The flagellar secretion chaperone FliS from Syntrophobacterales poses a problem of mixed chemistry: its helices present aromatic and aliphatic side chains bordered by charges of both signs, and a binder must cover the former while accommodating the latter. Every outcome here is a judgment on a computed structure, with nothing measured at the bench.

Target: MPNPVDTYRKTGVETADPLKLVIMCYDAVIDDLRKAKEYHQEKNLEATYDRVRHAQDVITELLVALDYEKGGDIAVNLGRLYNFVLRQLIVVNSRTDPQHYETLIKLLEELKGAWEQIATQQGASLGTQNGGTIVG

Starting minibinder, 87 residues: SLTLAQQRALLRFFAGEFGLDPDRVIARYERLVRAGDPEAFFIVAAEALAVEAGRDPENAAEYTEEFRQIMSPSEFRRLQRALRRQQ

Modelled complex:
Amino acid sequence: MPNPVDTYRKTGVETADPLKLVIMCYDAVIDDLRKAKEYHQEKNLEATYDRVRHAQDVITELLVALDYEKGGDIAVNLGRLYNFVLRQLIVVNSRTDPQHYETLIKLLEELKGAWEQIATQQGASLGTQNGGTIVG
Amino acid sequence: SLTLAQQRALLRFFAGEFGLDPDRVIARYERLVRAGDPEAFFIVAAEALAVEAGRDPENAAEYTEEFRQIMSPSEFRRLQRALRRQQ
Repeated sequence: MPNPVDTYRKTGVETADPLKLVIMCYDAVIDDLRKAKEYHQEKNLEATYDRVRHAQDVITELLVALDYEKGGDIAVNLGRLYNFVLRQLIVVNSRTDPQHYETLIKLLEELKGAWEQIATQQGASLGTQNGGTIVG
Repeated sequence: SLTLAQQRALLRFFAGEFGLDPDRVIARYERLVRAGDPEAFFIVAAEALAVEAGRDPENAAEYTEEFRQIMSPSEFRRLQRALRRQQ
């Protein structure tokens, strides 16, 4: 199994821990959505839109960072999932039910948990080429 | 192909959107996976979509299109087959 962080392209400056960077991006999006939900319930539409827009920007950076040559099917699947999240973020502002924010948060938490499990395995098993279950 | 984590995440999301109990939906999915059923995801997704179609057919159609965009054409044909079995 290829190294899961090979799913993402390296920019002009290499990061010291690309898996940690991906997890931090998920945390940022989840935080944005939690705050957007709160602002939405307070009827603070400008703050809601600002948080959703930032979440969209972060997801877009993850999408653009995908490396389809090295990441193969994993990168393709993640690209489809990120596009799905972006489509949901476009409509979340028009919903009157804040539960939609919560369902998006739960989806991202599940995906983040899969990355966290990989990070734990890599910290314990440096240099291991084959992992167990493939996660997104 | 969707991974098991991606399948769980999607089922949890759609259960919430359709007003189903996500824990019960996930429990059914996990029972089928433990039984070795390779169609577990498509069976459970089709069950959820069928419930939503009886309540809000336009929303069910919208999320069926989302499934089409998320998965490979061969995976979507498996979902379509599972949906026909709900009818």

The binder's first helix lays Leu10, Phe13 and Phe14 around target Phe84, which its fourth helix also reaches through Glu66 and Ile70. Each candidate mutates the parent, the best binder so far, and is compared with it.

Glu66Arg is predicted to impair binding severely. The parent's glutamate rests on target Phe84 and forms a salt bridge with target Arg87. The mutant cannot be placed reliably, but turning that attraction into repulsion is a likely cause.

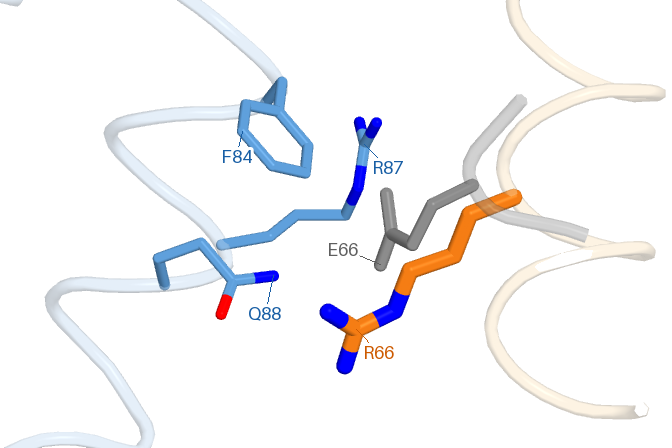
Glu66Arg overlaid on the parent's pose, with the old side chain gray, the new one orange, and target Phe84, Arg87 and Gln88 blue. Here and below, any dashes link polar atoms that lie close in one sampled model; only those that persist from model to model count as bonds in the text.

With Gly16Tyr, predicted binding is reduced. This first-helix glycine only grazes target Thr103. There may be too little room for a phenol ring, although the tyrosine's position is uncertain.

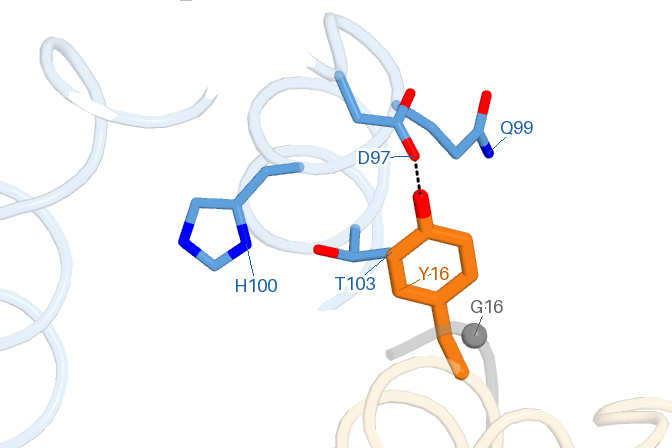
Gly16Tyr with target Asp97, Gln99, His100 and Thr103.

Leu10Lys is expected to be a much weaker binder. Leucine lies against target Leu81 and Phe84, and no dependable arrangement emerges for lysine. Burying its charge between nonpolar residues would presumably strip away water without compensation.

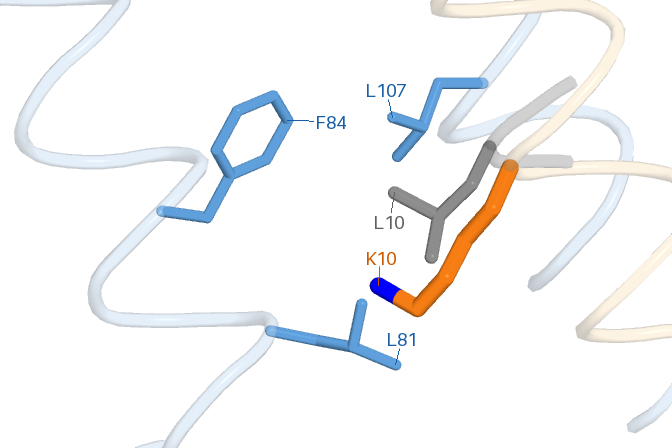
Leu10Lys overlaid beside target Leu81, Phe84 and Leu107.

The modelled interface deteriorates with Glu17Ala/Tyr63Lys/Gln87Arg. Binder Glu17 pairs with target Arg95 and hydrogen-bonds to target His100 and Thr103, which alanine's side chain cannot do. Binder Tyr63 makes marginal contact and binder Gln87 none that persists, so Glu17 is the natural suspect, but the mutations are not separated and the new geometry is unsure.

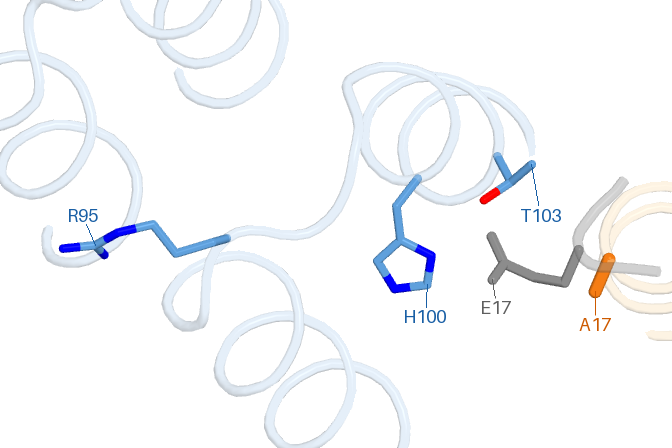
Glu17Ala with target Arg95, His100 and Thr103.

Leu4Arg/Phe13Met/Glu17Asn is predicted to be highly damaging. Binder Leu4 has no stable contact, whereas Phe13 nests among target Phe84, Gln88, Thr103, Leu104 and Leu107. The new contacts are unresolved; methionine may fill that hollow poorly, and neutral asparagine cannot keep the salt bridge to target Arg95.

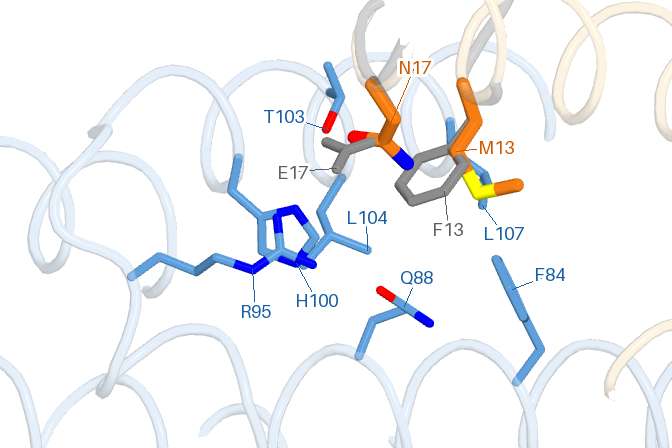
Phe13Met/Glu17Asn overlaid beside target Phe84, Arg95, His100 and Leu107.

Predicted binding falls sharply with Thr3Ser/Arg8Leu/Phe13Ala. In the parent, Thr3 touches target Val135 and Arg8 pairs with target Glu110. Losing that charge and the Phe13 ring together could explain why the candidate finds no convincing placement.

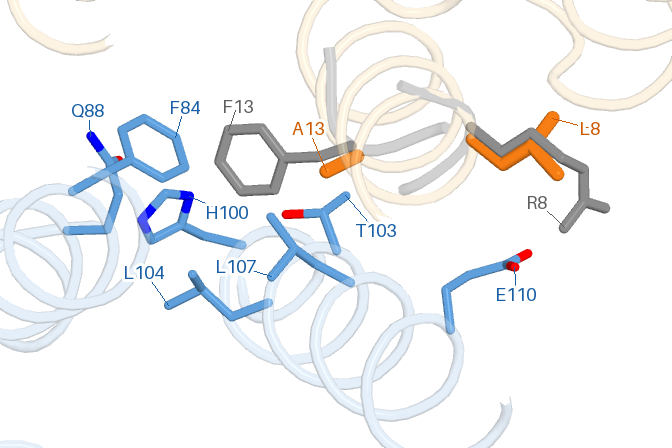
Arg8Leu/Phe13Ala overlaid beside target Phe84, Leu107 and Glu110.

Phe13Leu/Glu17Ala/Glu66Ala is also expected to bind far more weakly. It removes the carboxylates facing target Arg95 and Arg87 and shrinks the central hydrophobe. The resulting complex is ill defined, and any of these losses could contribute.

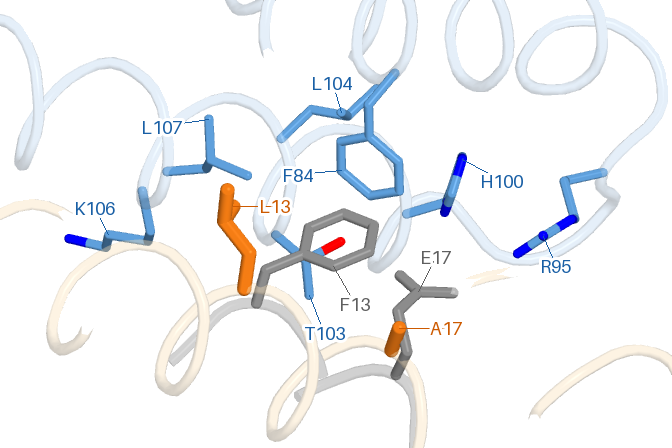
Phe13Leu/Glu17Ala overlaid beside target Phe84, Arg95, Thr103 and Leu107.

Thr3Ser/Phe13Ala/Gly16Leu greatly reduces predicted binding. Alanine would vacate most of the space between target Phe84 and Leu107. Extra bulk a helical turn away, near target Thr103, apparently does not compensate, though the model cannot say where it settles.

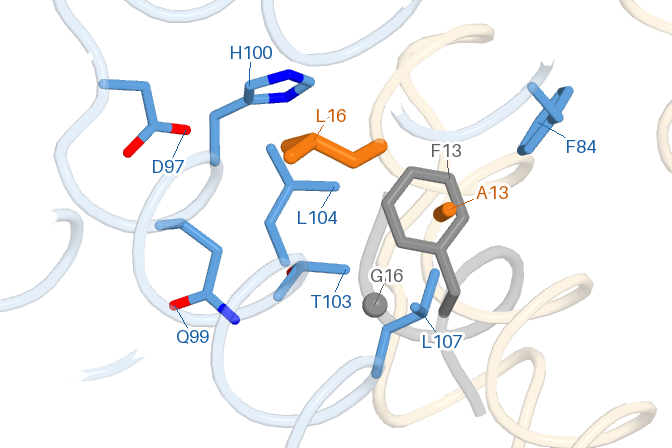
Phe13Ala/Gly16Leu with target Phe84, His100, Thr103 and Leu107.

With Glu66Tyr, the modelled interface deteriorates badly. Tyrosine could in principle stack on target Phe84, but no trustworthy complex shows this. A ring seems a poor exchange for the charge pairing with target Arg87.

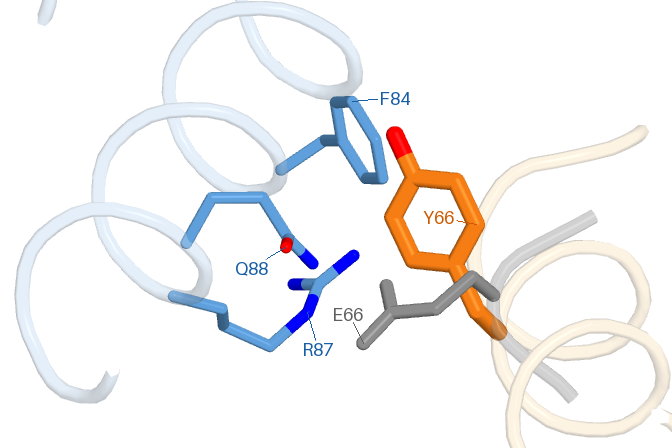
Glu66Tyr overlaid beside target Phe84, Arg87 and Gln88.

Glu66Thr is predicted to be very damaging too. Threonine, whose contacts remain uncertain, is short, neutral and less suited to a helix. Basic, aromatic and small polar replacements all lack the carboxylate, which points to the salt bridge with target Arg87 as the common loss.

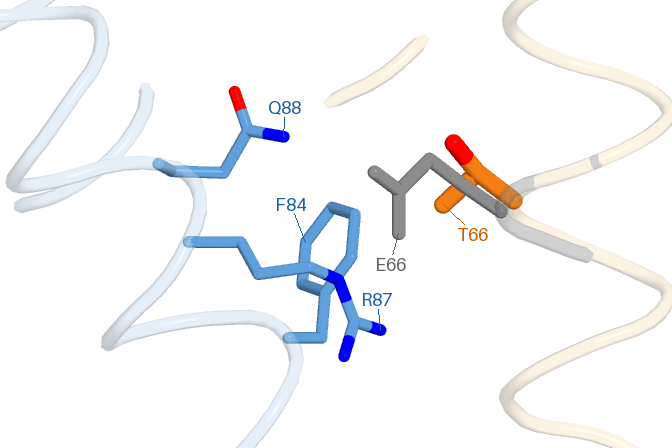
Glu66Thr with target Phe84, Arg87 and Gln88.

Leu2Ile/Ala9Phe/Ile70Gln gives a large drop in predicted binding. Binder Leu2 skims target Asn77, Ala9 fits against target Glu110 and Leu111, and Ile70 leans on target Phe84. Without a firm model, crowding at position 9 and lost hydrophobic contact at 70 are both plausible.

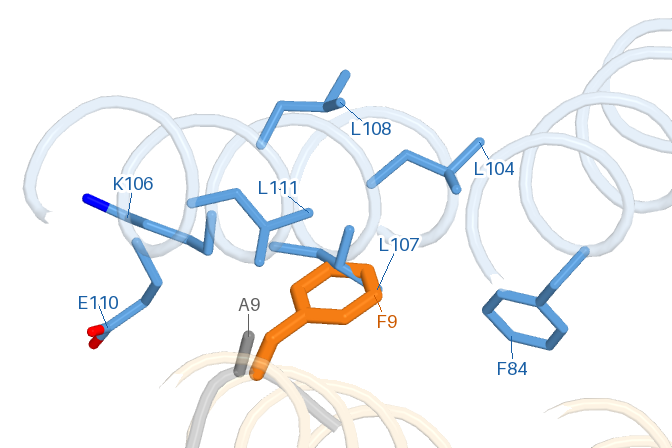
Ala9Phe overlaid beside target Leu107, Glu110 and Leu111.

Phe13Pro is predicted to weaken binding drastically. The ring that meets target Phe84, Leu104 and Leu107 is gone, and the binder has no clear seat. Proline also lacks a backbone amide hydrogen, so distortion of the first helix may add to the loss.

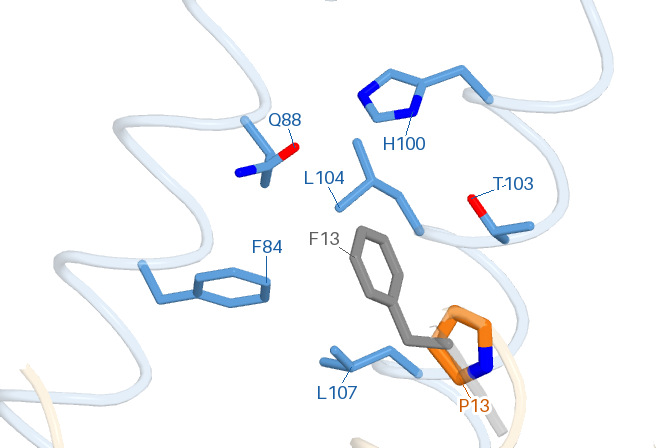
Phe13Pro overlaid beside target Phe84, Leu104 and Leu107.

Ser1Glu/Phe13Leu/Glu17Leu is expected to be a far weaker binder. Ser1 bonds to target Asn77 through its backbone, which glutamate could retain. The mutant's contacts are unreliable, but the missing ring at 13 and a hydrocarbon facing target Arg95 seem likelier causes.

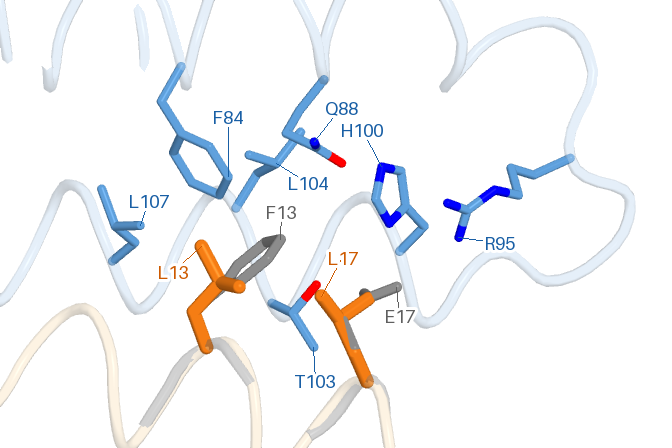
Phe13Leu/Glu17Leu overlaid beside target Phe84, Arg95, His100 and Thr103.

For Leu10Trp, predicted binding is much reduced. Tryptophan is hydrophobic, yet finds no definite fit where leucine meets target Leu81 and Phe84. Together with the lysine result, this suggests that size matters here as well as polarity.

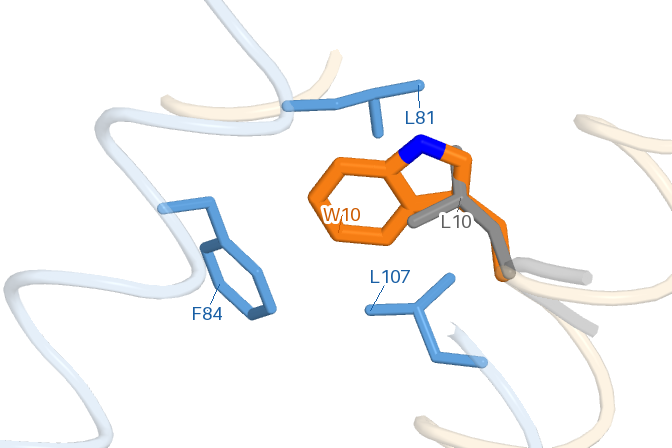
Leu10Trp with target Leu81, Phe84 and Leu107.

Met71Ser is predicted to impair binding heavily. This loop methionine only brushes target Arg80, and the mutant's placement is doubtful, so the contacts do not explain the effect. It may support the binder's own fold.

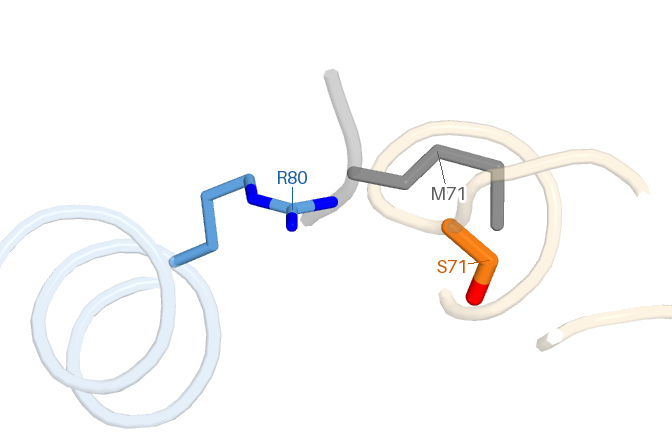
Met71Ser with target Arg80.

The modelled interface deteriorates steeply with Leu2Arg/Arg12Asn/Gln69Leu. Binder Leu2 is peripheral, but Arg12 forms a salt bridge with target Glu110, and Gln69 hydrogen-bonds to target Arg87. Forfeiting these polar links may be responsible, though no secure model confirms it.

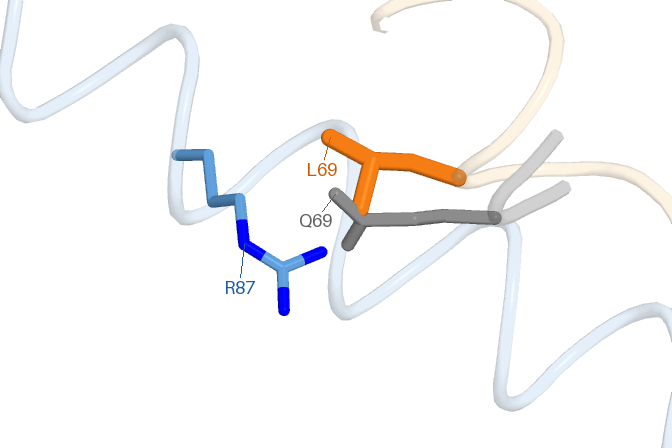
Gln69Leu with target Arg87.

With Arg8His/Gln69Lys/Met71Leu, predicted binding is greatly improved, and this candidate replaces the starting design as parent. At binder position 8, the salt bridge to target Glu110 becomes a hydrogen bond. Lys69 gives up glutamine's hydrogen bond and lies against target Arg87 despite their like charges, while Leu71 stays at the fringe of target Arg80. These contacts do not account for the gain. Leucine might improve internal packing, but no mutation can be credited alone.

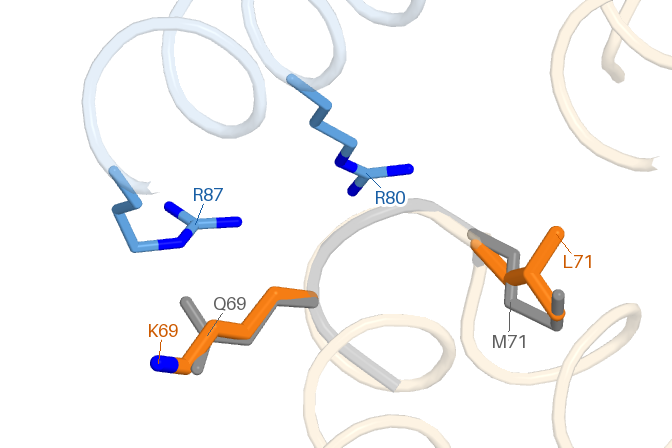
Gln69Lys/Met71Leu with target Arg80 and Arg87.

On this new parent, Leu10Ala/Phe13Trp/Ser72Arg is predicted to be severely damaging. Alanine would shorten the reach to target Leu81, tryptophan may overfill the hollow beside target Phe84, and arginine brings positive charge to where serine lightly touches target Arg80. The complex is too uncertain to distinguish these explanations.

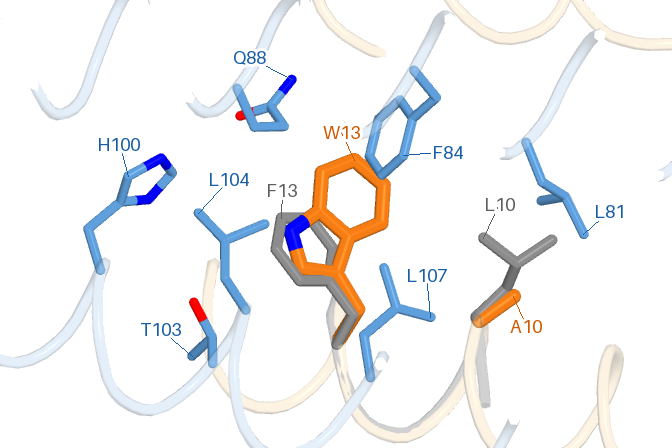
Leu10Ala/Phe13Trp overlaid beside target Leu81, Phe84 and Leu107.

Phe76Trp is expected to be a much stronger binder, and the mutation is kept. Neither residue at this fifth-helix position makes lasting contact with the target, and the backbone hydrogen bond from binder Ser1 to target Asn77 disappears. The benefit is presumably indirect, perhaps from the larger ring steadying the binder's helices.

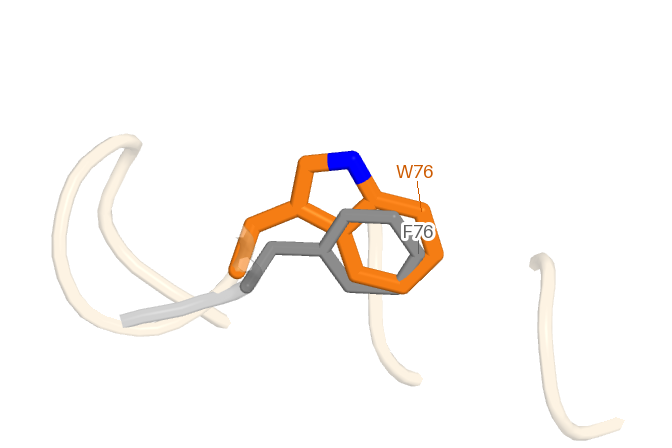
Phe76Trp, with no target residue near enough to be drawn.

The best design overall carries Arg8His/Gln69Lys/Met71Leu/Phe76Trp and is predicted to bind far better than the start, with a confidently modelled interface.

Final sequence: SLTLAQQHALLRFFAGEFGLDPDRVIARYERLVRAGDPEAFFIVAAEALAVEAGRDPENAAEYTEEFRKILSPSEWRRLQRALRRQQ

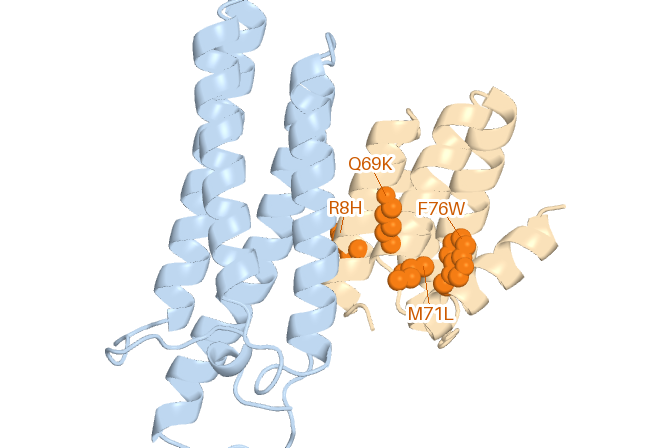
The final complex, with the target pale blue, the binder pale orange and side chains that differ from the start as orange spheres.

The predictions favor a closely fitted hydrophobic centre over target Leu81, Phe84, Leu104 and Leu107. The binder supplies it with a medium aliphatic residue at 10 and phenylalanine at 13, supported by Phe14, Ile70 and a small Ala9. The case for Phe13 is consistent, though it rests on combined mutations and a proline.

Around that centre they favor complementary polar groups on the binder: Glu66 for target Arg87 most clearly, Glu17 for target Arg95, His100 and Thr103, and Arg12 with His8 for target Glu110. In the final model, binder Gln6 also hydrogen-bonds to target Asn77. Beyond the main contacts, they favor tryptophan at 76 and a nonpolar residue at 71. The changes to avoid are charge or great bulk at 10, proline at 13, a large ring at 16, serine at 71 and loss of the carboxylate at 66 or, less certainly, at 17.